A glutamine on one of the target's helices was the most distinctive residue of this site, offering hydrogen bonds beside a hydrophobic patch with acidic residues at its edges. The target was the HTH-type transcriptional regulator BetI from Mycobacteriales, and the binder was a nanobody. All structures and effects described here were predicted by a structural model and, though plausible, have not been verified by experiment.

Target sequence: MGRGWRRGCAGAVILGTMRSKQKILDATLGLIAEGGFEDVTIAAVARAAGVTRQTVYSIFSTREDMISEAMVGLVVDVIGGIRENADRAETPSEFVVEMIVAARNVVRSEPVLNSLLRSGNANPLFDPDVVDRAEPVARQFLDGYIERNPQFDSTRFEGIERVLIRVALSVILFDDAQIRDDDGLRSYLRRWLIPLLF

Starting nanobody: EVQLLESGGGEVQPGGSLRLSCAASGFNLGISIMSWYRQAPGKQREWVSVIITDSLTFYAESVKGRFTISRDNAKNTLYLQMSSLRAEDTAVYYCARGSGERGLDGPDSWGQGTLVTVKP

Predicted structure:
């Protein structure tokens, strides 16, 4: 998506105030999405960002620093997107539903995540530690919702992080006709998950 | 009004340690994504570390293993524990709400900065 402009080619929109660092980080993510981490070289990133290699080196000491900052930026964007969409929910049970729906939608829409999910060796969702790594993120979403909605009983959210993560992983990884669109997934979660938790 | 106030900078010898603090007001730091940046003279501001949750933190490769980001949610305060300091760590360090510099989602609030000088 361009930044508020109706241009057809991603990355071709000039916003008048774009920074070279932003262009370099976006190009880094684009290359990861197209060809994985191996395709990310300083030369390829400079070419894709429309800057010189000297400009890239003036901002990032190493290729690894550049990749690390790009990936951290992606993680922050993913988490923010899930939170923004789920926070519209009017009740705690709908927050849980919308959190899972938003997580699947972010995964479906993010080219880097799609590339990694198709990578057999590097699929992060098959990492045996994925539930442990996701748990504090889920807890922060739940705590944040309660802070913004103090009228609700916080005990409704105790201990549910791991089942939410497991259900989210399942619906992200394994599509079928019943849950393919968002309304189908909402109906599925309301029927099978929500009565278990509430 | 969101406010961020850094402190704890100063002069230190190579190999030394410092702890930077960032007192926040106007928002709940404990449910926010928070970060540290630094700017050496004549250089662009660079990302140093981010805390997304108390258990999910990331570091620039140049500081990994030497710096630790943390927070005290009861005091609404962010910390950066710096150890094994080197001359290249000399910079003004900034506390920020948010992280990244991609599009519209970079930091939305900044402190005034605190100077760290590692003497040669």
């Amino acid at each position: 998506m361009g930044r508020g402009w109706r241009r057809g080619c991603a990355g071709a929109v000039i916003l008048g105030t774009m920074r070279s660092k932003q262009k370099i980080l976006d190009a880094t993510l684009g290359l990861i999405a197209e060809g994985g981490f191996e395709d990310v070289t300083i030369a390829a990133v400079a070419r894709a960002a429309g800057v010189t290699r000297q400009t890239v080196y003036s901002i990032f000491s190493t290729r690894e620093d550049m990749i690390s900052e790009a990936m951290v930026g992606l993680v922050v964007d993913v988490i923010g997107g899930i939170r923004e969409n789920a926070d519209r929910a009017e009740t705690p049970s709908e927050f849980v539903v919308e959190m899972i729906v938003a997580a699947r939608n972010v995964v479906r829409s993010e080219p880097v995540l799609n590339s990694l999910l198709r990578s057999g060796n590097a699929n992060p969702l098959f990492d045996p530690d994925v539930v442990d790594r996701a748990e504090p993120v889920a807890r922060q979403f739940l705590d944040g919702y309660i802070e913004r909605n103090p009228q609700f009983d916080s005990t409704r959210f105790e201990g549910i992080e791991r089942v939410l993560i497991r259900v989210a992983l399942s619906v992200i990884l394994f599509d079928d006709a019943q849950i393919r669109d968002d309304d189908g997934l909402r109906s599925y979660l309301r029927r099978w998950l929500i009565p278990l938790l509430f | 009004e969101v406010q961020l106030l850094e402190s704890g900078g100063g002069e230190v010898q190579p190999g030394g340690s410092l702890r930077l603090s960032c007192a926040a007001s106007g928002f709940n730091l404990g449910i926010s994504i928070m970060s540290w940046y630094r700017q050496a003279p004549g250089k662009q501001r660079e990302w140093v570390s981010v805390i997304i949750t108390d258990s999910l933190t990331f570091y620039a490769e140049s500081v990994k293993g030497r710096f630790t980001i943390s927070r005290d949610n009861a005091k609404n305060t962010l910390y950066l524990q710096m150890s094994s300091l080197r001359a290249e760590d000399t910079a003004v360090y900034y506390c920020a709400r948010g992280s990244g510099e991609r599009g519209l989602d970079g930091p939305d609030s900044w402190g005034q900065g605190t100077l760290v000088t590692v003497k040669p």

Numbering is sequential along each chain and follows no antibody scheme. At the start, that glutamine, Q140, formed hydrogen bonds with binder R71 and the backbone of binder I52. Binder I33, W47, I52 and F58 covered the patch formed by target V72, V76 and I79. Each candidate was made from the running best and compared with it.

## Candidate 1: D105->E

D105->E in CDR3 left predicted binding about the same. The aspartate had rested against target D77, a like charge, whereas the longer glutamate found no lasting contact. Leaving that acidic neighbour brought no evident benefit, and the start remained the running best.

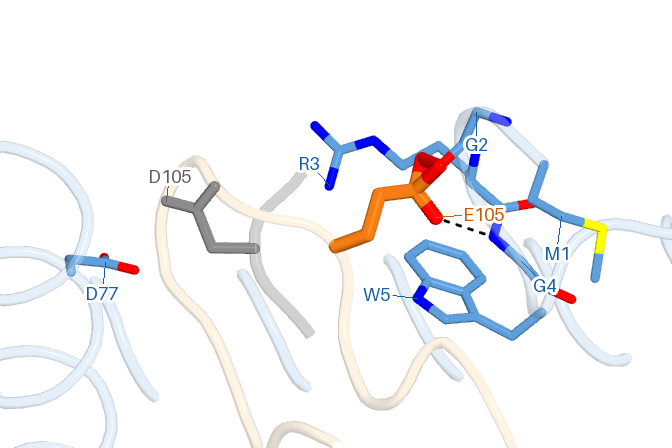
D105->E near target R3, W5 and D77, with the old side chain gray, the new one orange and target residues blue. The close-ups each come from a single predicted structure, whose polar contacts are dashed; the text counts only contacts that most of the models share.

## Candidate 2: N28->K

With N28->K in CDR1, the modelled interface was no better or worse. Lysine still lay against target E147 but lost the asparagine's hydrogen bond, and no salt bridge formed despite the opposite charges. The substitution was not kept.

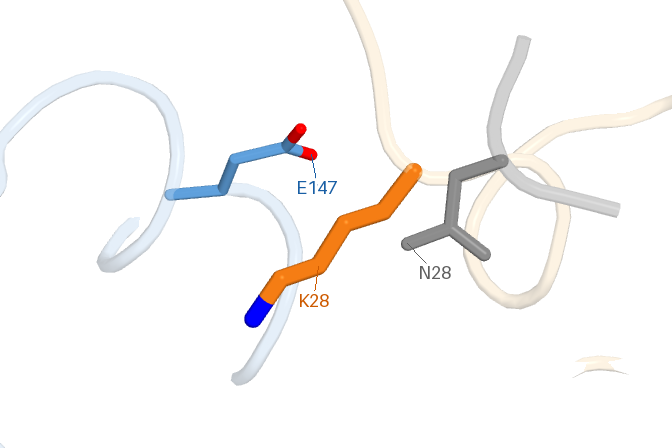
N28->K beside target E147.

## Candidate 3: F58->S and E101->D

Together, F58->S in CDR2 and E101->D in CDR3 were predicted to weaken binding. F58 had covered target V72, while E101 had formed a salt bridge with target K21, close to the like-charged E69. The candidate could not be placed reliably, so either removing the ring or shortening the acid might have been responsible.

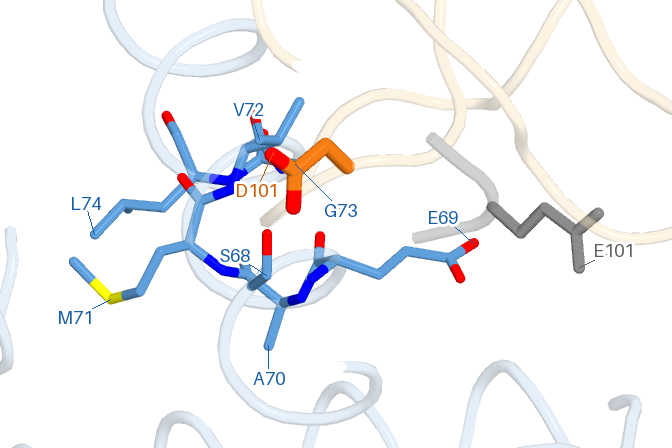
E101->D, with the candidate laid onto the earlier pose, near target E69, V72 and G73.

## Candidate 4: I31->Y and I33->F

The CDR1 substitutions I31->Y and I33->F produced a predicted gain. Y31 kept the contacts with target G144 and E147, reached D143 and made a backbone hydrogen bond to R83. Position 33 moved from target V76 to I79 and G80. As the pose shifted, binder F58 reached target V75 and binder E61 formed a hydrogen bond with target S68.

Glycines leave shallow spots on a helix that may suit flat rings, although neither substitution was tested alone. Both were carried forward.

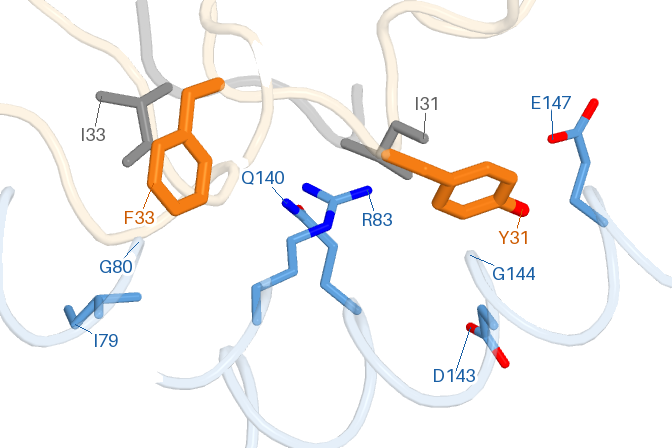
I31->Y and I33->F with target I79, G80, R83, D143, G144 and E147.

## Candidate 5: F33->I and R102->N

The modelled interface deteriorated sharply with F33->I in CDR1 and R102->N in CDR3. F33 had sat on target I79 and G80, while R102 had only grazed W5, R6 and D77. No reliable pose emerged. The earlier contacts made the lost ring the likelier cause, but its effect was not isolated.

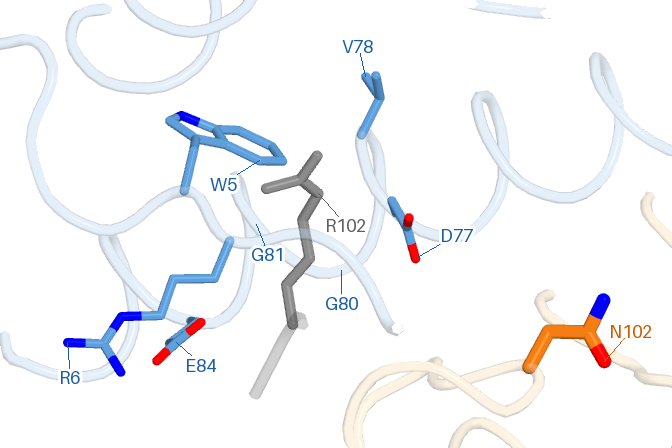
R102->N, with the candidate laid onto the earlier pose, near target W5, R6 and D77.

## Candidate 6: Y31->T and T53->L

Pairing Y31->T in CDR1 with T53->L in CDR2 gave a large predicted loss. T31 retained the backbone bond to target R83 but no longer covered D143, G144 or E147. L53 exchanged target V137 for I79, leaving V137 to binder L56. In the shifted pose, binder I52 and R71 both lost their hydrogen bonds to target Q140, which may explain much of the cost.

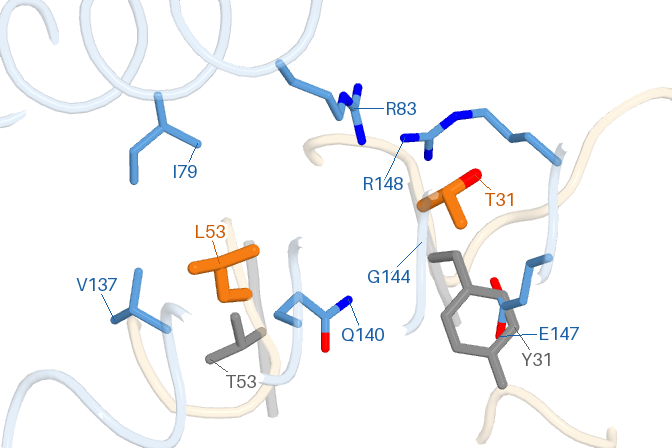
Y31->T and T53->L with target I79, R83, V137, Q140, G144 and E147.

## Candidate 7: S32->G and I52->V

S32->G in CDR1, combined with I52->V in CDR2, was predicted to weaken binding. Position 32 only brushed target R83 and Q140 in either form. V52 kept target I79 and the backbone bond to Q140 but fell short of V76. Binder F33 gained target R83, while binder E61 lost its bond to S68. Thinner hydrophobic packing or a more flexible CDR1 could have accounted for the result.

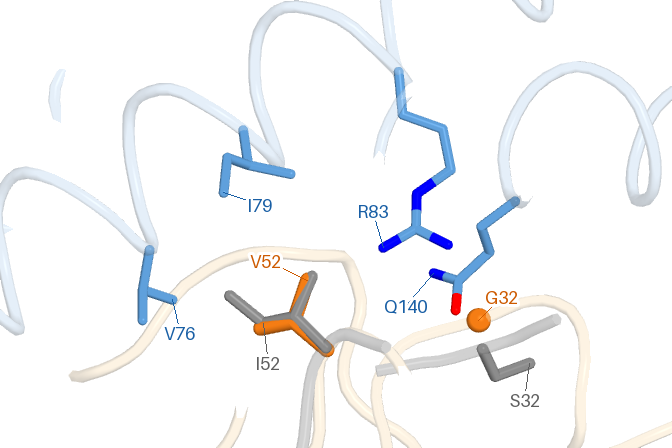
S32->G and I52->V with target V76, I79, R83 and Q140.

## Candidate 8: S32->Y

On its own, S32->Y made the modelled interface deteriorate. The ring added only glancing contacts with target E147 and R148. The pose moved, taking binder I52 off target V76 and binder T53 from Q140 toward P136. Bulk at this CDR1 position apparently disturbed more useful packing in CDR2.

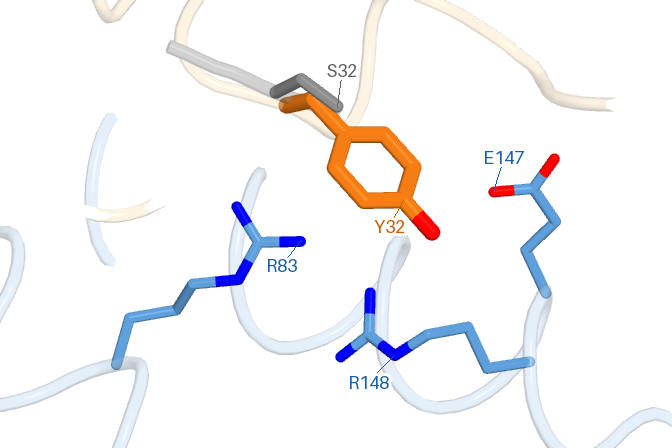
S32->Y near target R83, E147 and R148.

## Candidate 9: L56->I

L56->I in CDR2 resulted in a predicted loss. Leucine had lightly touched target I79 and V137, and isoleucine skimmed R133, P136 and V137 in a shifted pose. Such faint contacts did not clearly explain the outcome.

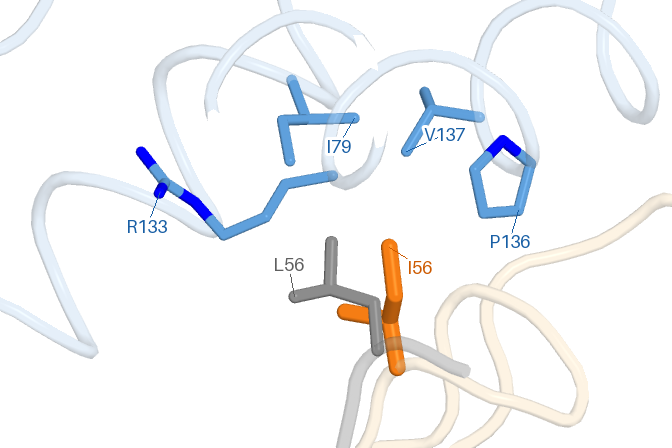
L56->I among target I79, R133, P136 and V137.

## Candidate 10: G106->N

G106->N in CDR3 was predicted to strengthen binding greatly. Neither residue held a steady contact with the target, so the effect was presumably indirect. The pose shifted, bringing binder Q44 against target T17, binder T53 against P136 and binder E61 against S68. Asparagine allows fewer backbone shapes than glycine and may have steadied the loop. This candidate became the running best.

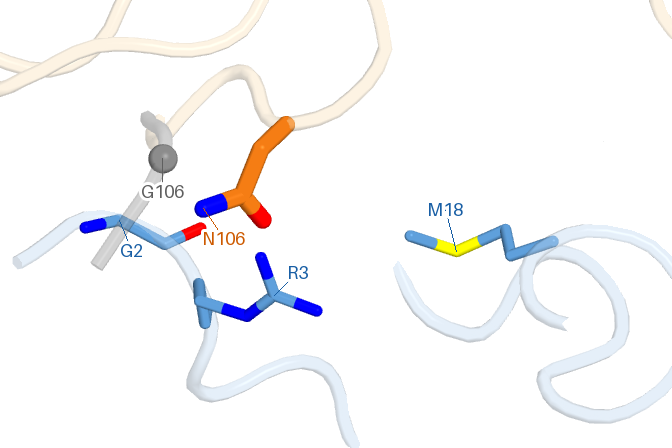
G106->N with target G2, R3 and M18.

## Candidate 11: D105->L

After D105->L in CDR3, the modelled interface deteriorated. In the running best, D105 now formed a salt bridge with target K21, though it also lay near the acidic E69. Leucine merely grazed Q22 and L25. Elsewhere, binder N28 gained target E147 and binder E101 left E84. Losing the charge pair probably outweighed any relief from repulsion.

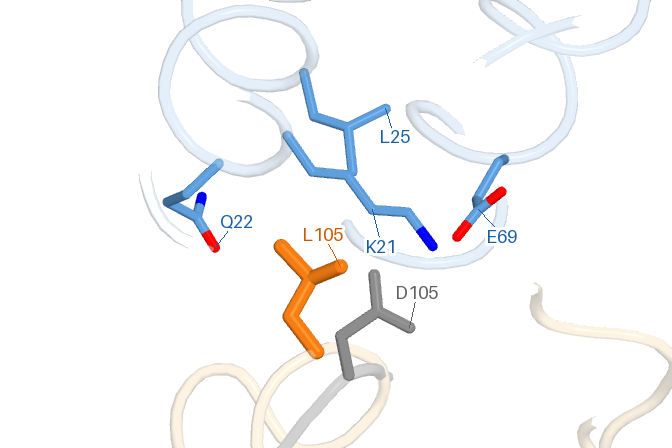
D105->L with target K21, Q22, L25 and E69.

## Candidate 12: I52->F

For I52->F in CDR2, the predicted loss was large. Isoleucine had fitted against target I79 while its backbone bonded to Q140, and with phenylalanine no dependable pose was found. The ring was probably too bulky for a position held so close to the target.

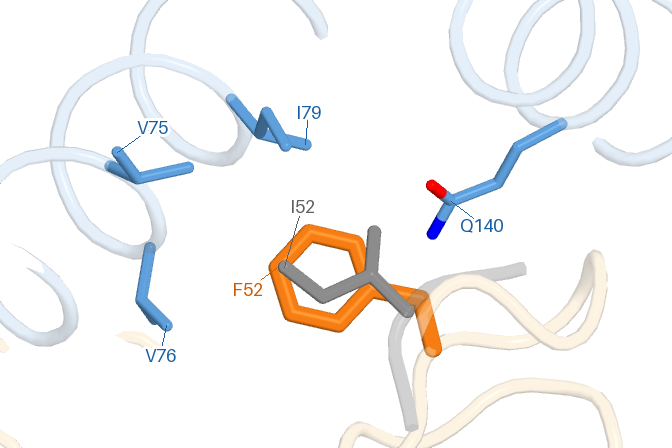
I52->F with target V75, V76, I79 and Q140.

## Candidate 13: G98->L

G98->L in CDR3 improved the modelled interface. Glycine had made no stable contact, whereas leucine settled on target V76, plausibly burying more of the hydrophobic patch. Further along the loop, R102 gained a backbone hydrogen bond to target D77, L104 met target E69, and E101 stopped pressing on target E84. The substitution joined the running best.

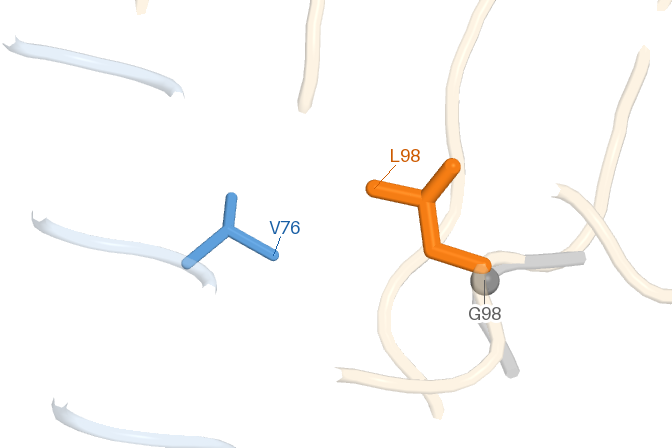
G98->L beside target V76.

## Candidate 14: Y31->V

Y31->V in CDR1 made little difference to predicted binding. Valine kept target D143 and G144 and added Q140, but gave up the backbone bond to R83 and the contact with E147, which binder N28 took over. An aromatic ring therefore seemed unnecessary here, though the running best retained Y31.

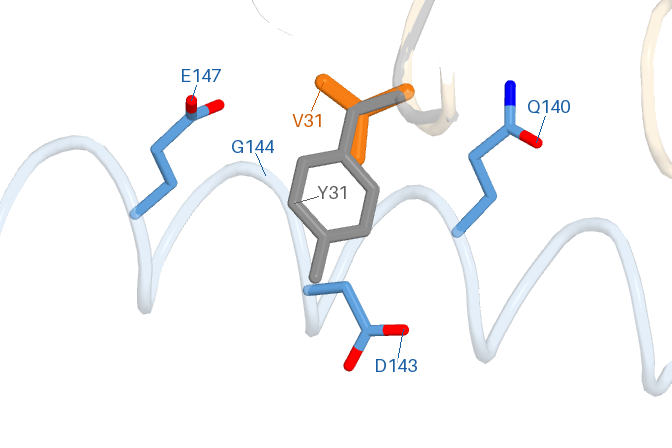
Y31->V with target Q140, D143, G144 and E147.

## Candidate 15: F58->H

F58->H in CDR2 was predicted to weaken binding. Phenylalanine had spanned target V72 and V75, but histidine reached only V72. A smaller, more polar ring was probably a poorer match for these valines.

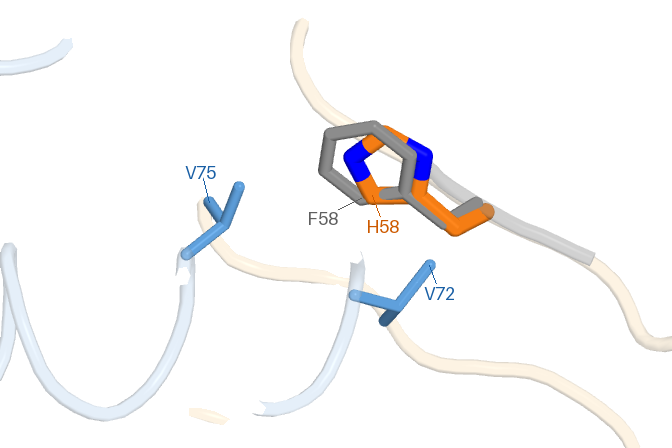
F58->H beside target V72 and V75.

## Candidate 16: G100->Q and G103->I

With G100->Q and G103->I in CDR3, the modelled interface deteriorated severely. G100 had skimmed the target helix between V76 and R83, and G103 had made a backbone hydrogen bond to D77. Q100 only brushed E84, I103 only brushed Q22, and binder R102 also lost its backbone bond to D77. One or both glycines may have been needed for the loop to lie close to the helix.

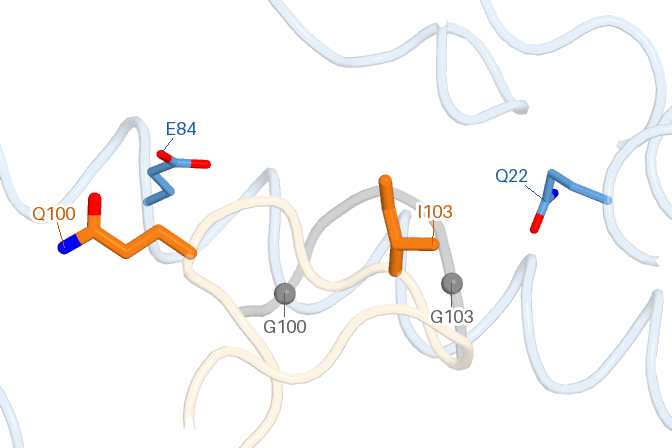
G100->Q and G103->I, with the old binder laid onto the new pose, near target Q22 and E84.

## Candidate 17: F33->H and L56->I

Combining F33->H in CDR1 with L56->I in CDR2 led to a large predicted loss. F33 had covered target V76, I79, G80 and R83, of which histidine kept only I79. I56 settled on target P136 in place of leucine's light contacts with I79 and V137, and binder R71 lost its hydrogen bond to Q140. L56->I alone had been unfavorable in an earlier background, so both substitutions may have contributed.

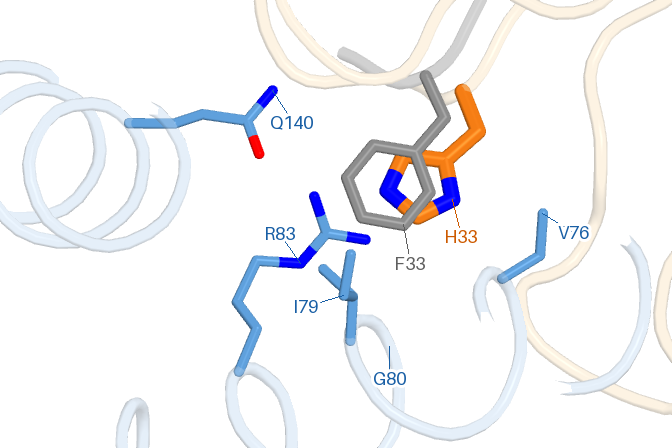
F33->H with target V76, I79, G80, R83 and Q140.

## The overall best and what the target wants

Candidate 13 was the overall best. It carried I31->Y, I33->F, G98->L and G106->N, which together gave a large predicted gain over the start.

Final nanobody: EVQLLESGGGEVQPGGSLRLSCAASGFNLGYSFMSWYRQAPGKQREWVSVIITDSLTFYAESVKGRFTISRDNAKNTLYLQMSSLRAEDTAVYYCARLSGERGLDNPDSWGQGTLVTVKP

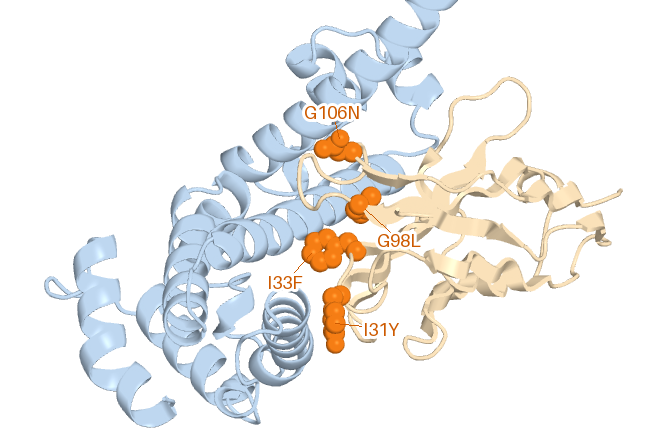
The final complex, with the target pale blue, the binder pale orange and the side chains that differ from the start as orange spheres.

The predictions favored well-fitted hydrophobic cover for target V72, V75, V76 and I79, supplied by binder F33, W47, I52, F58, L98 and L104. Phenylalanine was preferred to histidine at 58, and probably at 33. At 52, isoleucine fared better than either a smaller or a larger side chain, while 31 accepted tyrosine or valine against target D143 and G144.

Around that core, the favored designs kept hydrogen bonds to target Q140 from binder R71 and the I52 backbone. In CDR3, the predictions favored leucine at 98, asparagine at 106 despite its lack of contact, and aspartate over leucine at 105. They also favored keeping the glycine pair at 100 and 103, with the loop's backbone bonded to target D77. They argued against bulk at 32, isoleucine at 56, polar replacements for the core rings, and changes that pulled the binder away from Q140 or the CDR3 backbone away from D77.